User: The target is a PAS domain S-box protein from Nostocales.

Target sequence: MCLELEPSQNILQSGQNQTLKSVKIDAKILQSLQLMLRGDRVAFVELIECYLTETPRLVQDISTAITTQDAQTLLNTAHQLKSSSASVGAIALAQLCKVLEAQGCSSKLENSLELISQLYQEYEQVKTALEKELAKEIP

Starting binder: QERSELIRAAADEMQRYIDFKYERNGGKDEAKYDLLYFLLRLMRKTKDGRRARYFFDRIIDALA

All structures and binding effects here are computed predictions, not measurements.

What does the first step, Y54F in the binder, do?

Model: Predicted affinity increases greatly, and this design becomes the reference for the next swap. In helix 3, Tyr54 hydrogen-bonds to the target's Leu37 backbone and rests against its Ala43. Phe54 gives up that bond but fits against target Leu37, Asp40 and Ala43, suggesting that this patch prefers a fully nonpolar ring. Binder Phe55 also gains contact with target Ala43, and binder Glu30 a salt bridge to target Lys82.

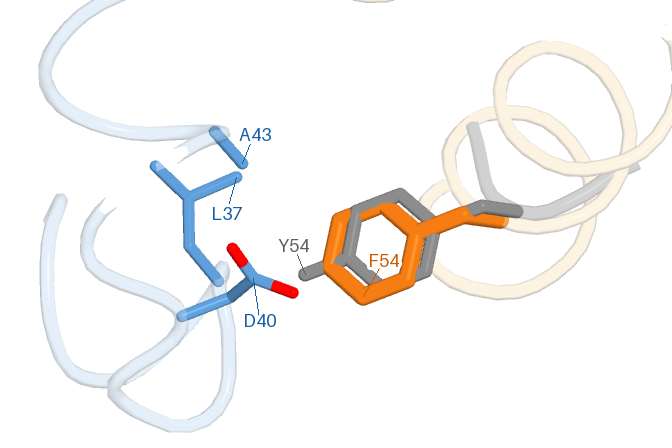
Y54F beside target Leu37, Asp40 and Ala43, with the old side chain gray, the new one orange and target residues blue. In every panel, a dashed line is a polar contact in that particular model; the text follows the consensus of the predictions, so the two can differ.

User: What about F38L?

Model: It ranks far worse, so Phe38 stays. From helix 2, the ring lies against target Leu47, Cys50, Tyr51 and Ser84, whereas leucine only grazes Leu47. In this design, the smaller side chain seems to leave the site underfilled.

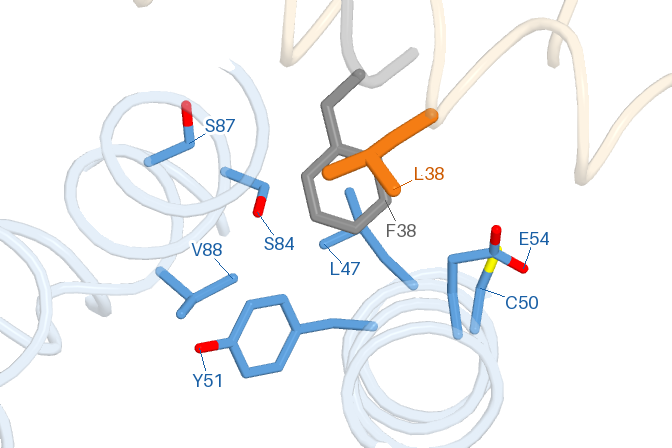
F38L with target Leu47, Cys50, Tyr51 and Ser84.

User: How does L39M/L42T/R58V fare?

Model: Computed binding goes up, and all three swaps enter the reference. In helix 2, Met39 extends leucine's contact with target Met36 to Leu37 and Leu47, while Thr42 keeps target Leu47 and Cys50 and adds Glu46. In helix 3, Val58 trades target Leu37 and Arg38 for Met36, removing a positive charge near Arg38. Binder Lys45 loses its salt bridge to target Glu54. Better packing or less repulsion could explain the gain, but this step cannot separate them.

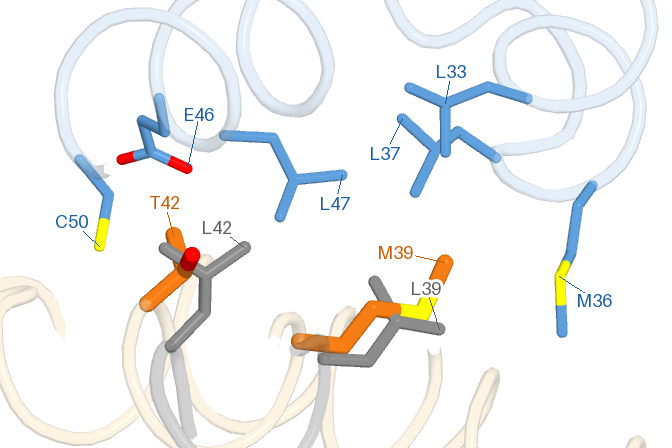
L42T and L39M with target Met36, Leu37, Glu46, Leu47 and Cys50.

User: And E30P/D34G/R41V?

Model: Predicted affinity decreases, and the swaps are dropped. Helix 2 loses the salt bridges from Glu30 to target Lys82 and from Arg41 to target Glu54, plus the hydrogen bond from Asp34 to target Ser83. The replacements make little or no contact, although binder Lys45 regains its bridge. Proline and glycine may also destabilize the helix, so no single swap can be blamed.

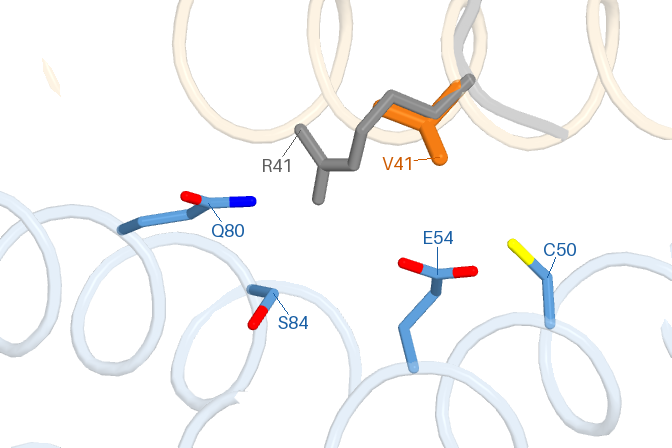
R41V with target Cys50, Glu54, Gln80 and Ser84.

User: What happens with E30D/L35E/R51Y?

Model: This is predicted to be severely damaging and is discarded. In the reference, binder Glu30 pairs with target Lys82, Leu35 in helix 2 covers target Leu33 and Met36, and Arg51 in helix 3 forms salt bridges with target Asp40 and Glu46. The variant cannot be placed reliably, so its contacts are unknown. Putting a charge on a hydrophobic patch and removing one from an acidic patch are both plausible costs.

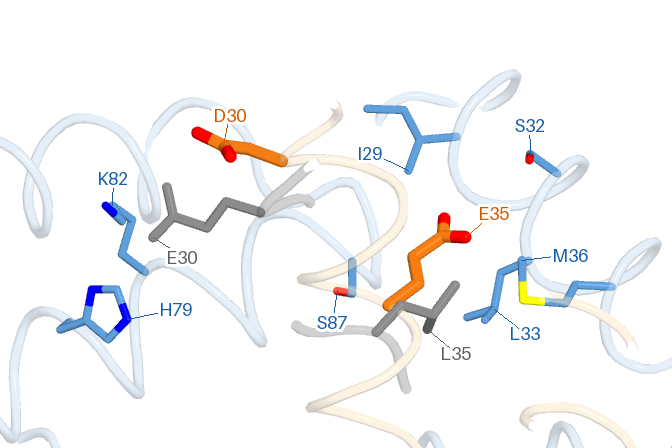
L35E and E30D with target Leu33, Met36, His79 and Lys82.

User: What does L36R/V58P do?

Model: Computed binding goes down sharply, and the reference stands. Binder Leu36, in helix 2, only brushes target Met36, which binder Val58 contacts more fully. No trustworthy arrangement emerges for the variant. Proline may disrupt helix 3, and arginine may suit the nonpolar surroundings poorly, but neither effect is isolated.

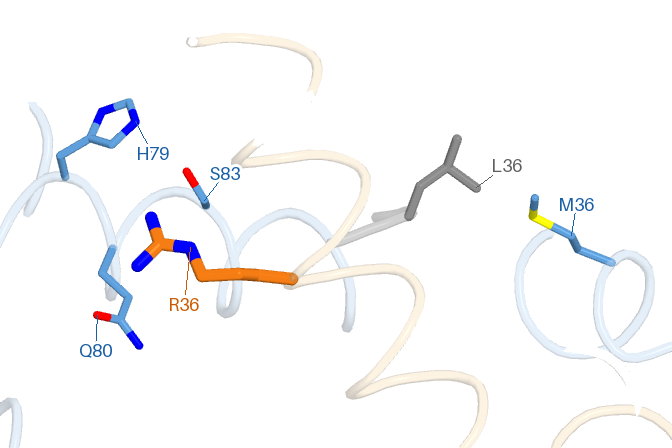
L36R laid onto the earlier design's pose, with target Met36, His79, Gln80 and Ser83.

User: How about T46L?

Model: It is predicted to be beneficial and is carried forward. In the binder's loop between helices 2 and 3, Thr46 hardly reaches target Glu46, while Leu46 settles against it. Even glutamate has a nonpolar stretch of side chain, which the longer leucine may cover better.

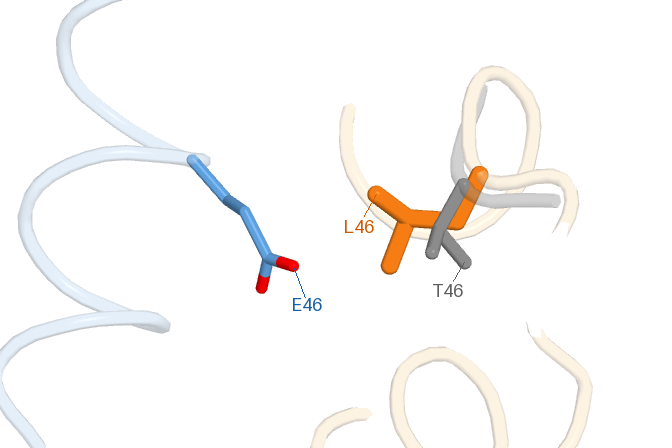
T46L with target Glu46.

User: And Q15R?

Model: The swap is predicted to be neutral and is not kept. Neither glutamine nor arginine makes lasting contact with the target from this helix 1 position. A salt bridge from binder Lys45 to target Glu54 reappears without evident benefit.

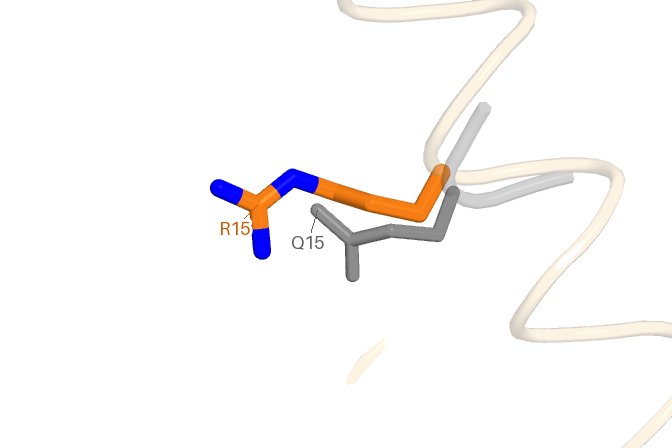
Q15R, with no target residue close enough to be drawn.

User: What comes of F38L/K45T?

Model: The pair ranks better and joins the reference. Binder Phe38 contacts target Leu47, Cys50, Tyr51, Ser87 and Val88, of which Leu38 keeps only Leu47. Further along helix 2, Thr45 meets target Cys50 more lightly than lysine does, while binder Phe55 gains target Leu37.

These contacts do not readily explain the gain. Since F38L alone ranks far worse in the second step, its effect apparently depends on context, either K45T or the swaps adopted in between.

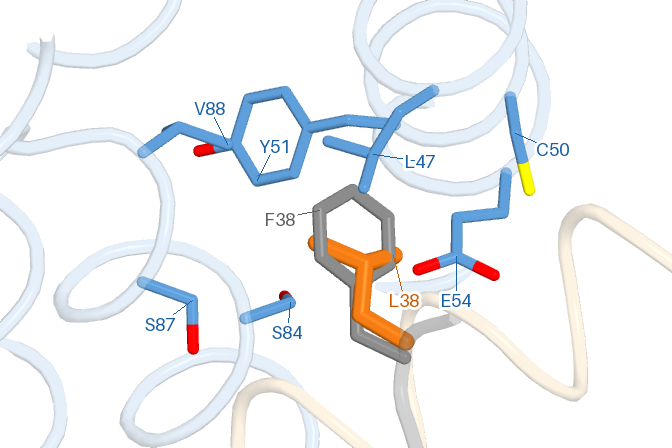
F38L with target Leu47, Cys50, Tyr51, Ser87 and Val88.

User: What does L38R do there?

Model: Predicted affinity decreases steeply, so Leu38 remains. Arginine reaches beyond target Leu47 to Cys50, Tyr51, Ser84 and Ser87, hydrogen-bonds to the Leu47 backbone and forms a salt bridge with Glu54. However, binder Leu35 loses its backbone hydrogen bond to target Ser87, and binder Arg51 and Phe54 lose some packing. Burying a charge in this largely nonpolar site probably costs more than the added contacts return.

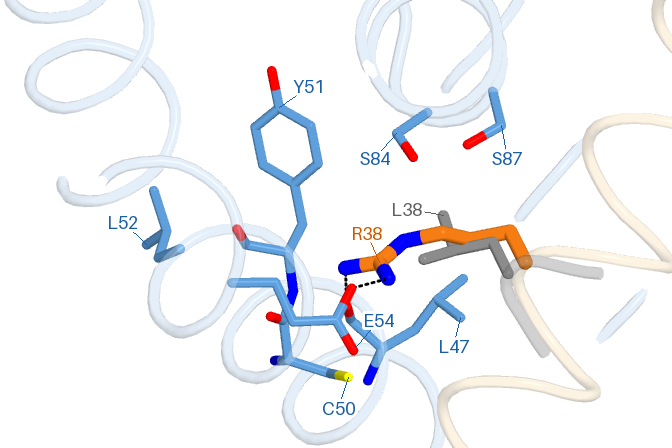
L38R with target Leu47, Cys50, Tyr51, Glu54, Ser84 and Ser87.

User: And L38I?

Model: It is predicted to be tolerated, with no gain, and is not adopted. Isoleucine keeps target Leu47 and adds Tyr51 and Ser84. Either aliphatic side chain appears adequate in this design.

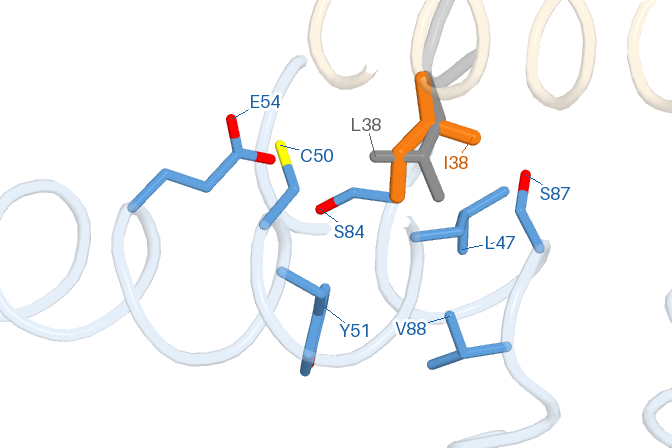
L38I with target Leu47, Tyr51 and Ser84.

User: How does M39L compare?

Model: It ranks about the same, and Met39 stays. Methionine lies against target Met36 and Leu37, whereas leucine contacts target Leu47, and helix 3 sheds some packing. Both hydrophobic residues seem to serve, so methionine is not essential here.

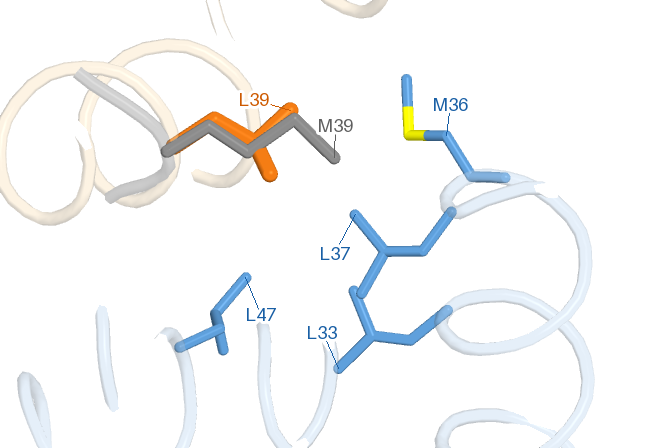
M39L with target Leu33, Met36, Leu37 and Leu47.

User: What about E30M?

Model: Computed binding is essentially unchanged, and the reference keeps Glu30. By now this binder residue only skims target His79 and Lys82, and methionine finds no stable partner. The charge apparently contributes little at this edge of the interface.

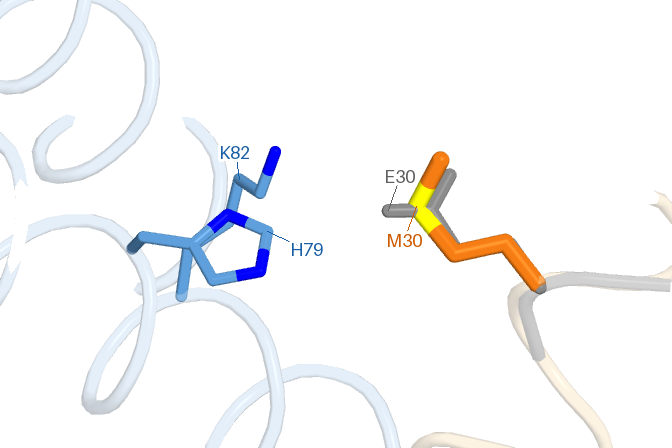
E30M with target His79 and Lys82.

User: What is the effect of V58R?

Model: Predicted affinity holds level, and Val58 is retained. Valine now contacts target Arg38. Arginine touches target Leu37 as well but brings like charges together, so packing and repulsion may offset each other. With both this reversal and M39L neutral, L42T becomes a plausible source of the third step's gain, though it is never tested alone and the background has changed.

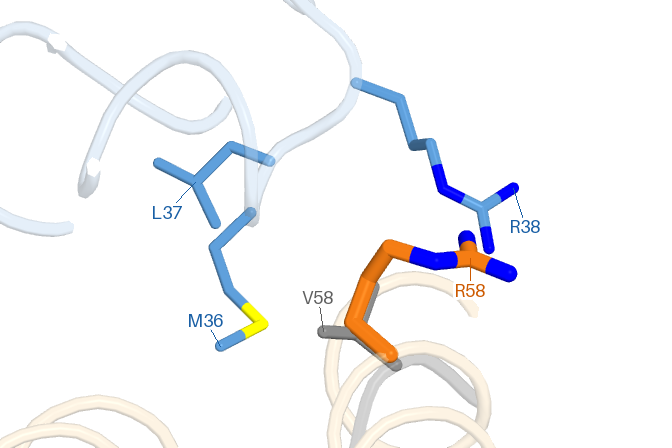
V58R with target Met36, Leu37 and Arg38.

User: And E30D/L46F?

Model: The pair ranks worse and is left out. Binder Asp30 loses glutamate's faint contact with target His79 and Lys82, while Phe46, like leucine, leans on target Glu46. Binder Phe55 also loses target Leu37. Given the neutral E30M, a poorer fit of the bulky ring in the loop is a reasonable guess, but aspartate could also weaken helix 2.

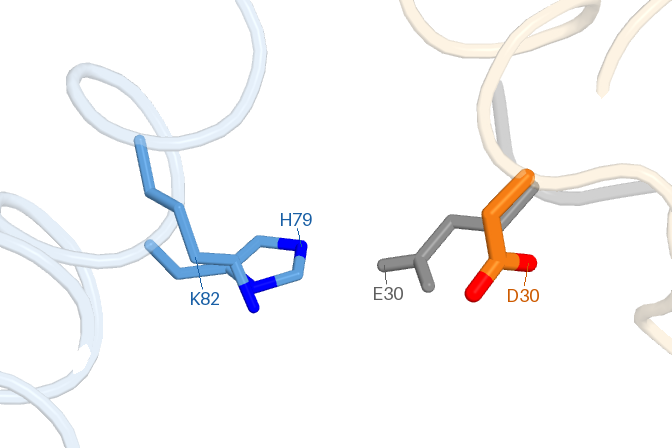
E30D with target His79 and Lys82.

User: What does E30W/M39W/F55H do?

Model: It is predicted to be strongly deleterious and is not kept. Binder Trp30 makes no persistent contact, while Trp39 spreads from target Met36 and Leu37 to Leu33 and Leu47. In helix 3, Phe55 lies against target Leu37, Ala43 and Glu46; histidine keeps Ala43 and hydrogen-bonds to Glu46 but loses Leu37, as does binder Phe54. Crowding by Trp39 or the polarity of His55 may disturb this hydrophobic cluster.

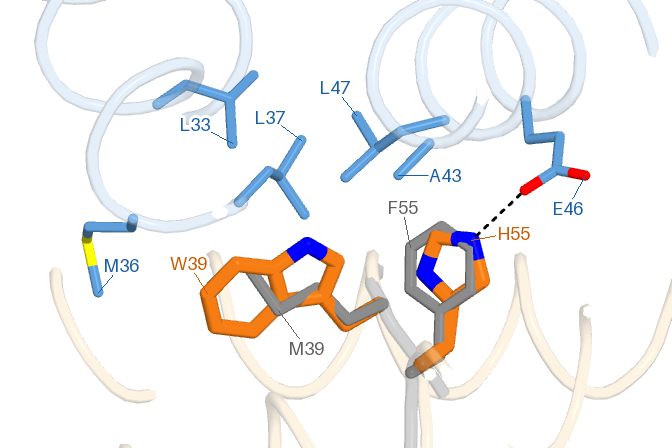
M39W and F55H with target Leu33, Met36, Leu37, Ala43, Glu46 and Leu47.

User: Which design ranks best overall?

Model: The reference from the ninth step, which carries F38L/L39M/L42T/K45T/T46L/Y54F/R58V. It ranks far better than the start, and its interface is predicted with confidence.

Final binder: QERSELIRAAADEMQRYIDFKYERNGGKDEAKYDLLYLMLRTMRTLKDGRRARFFFDVIIDALA

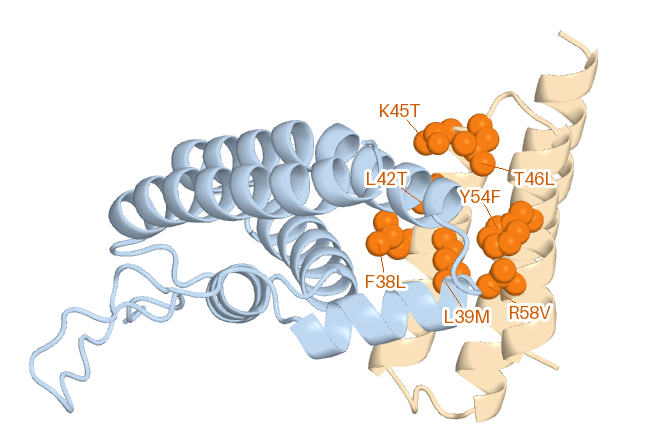
The final complex, with the target pale blue, the binder pale orange and side chains that differ from the start as orange spheres.

User: What does this target want from a binder?

Model: The predictions favor a hydrophobic face on binder helices 2 and 3. Its Leu35, Leu38 and Met39 cover target Leu33, Met36, Leu37 and Leu47, while its Phe54 and Phe55 meet target Leu37 and Ala43. The clearest single gains come from phenylalanine over tyrosine at binder position 54 and leucine over threonine at 46. In the final background, position 38 accepts leucine or isoleucine, 39 methionine or leucine, and 58 valine or arginine.

Polar contacts border that face: binder Asp34 with target Ser83, Arg41 with target Glu54, and Arg51 with target Asp40 and Glu46. Keeping them is favored, as is the small Thr42 against target Glu46, Leu47 and Cys50, though this evidence comes from combined swaps.

The predictions argue against arginine at binder position 38 and, less directly, against polar replacements for Leu35 or Phe55, bulky rings at 39 or 46, and proline or glycine in the contacting helices. Extra contacts alone do not ensure higher predicted affinity, and a swap's effect can change with its neighbors.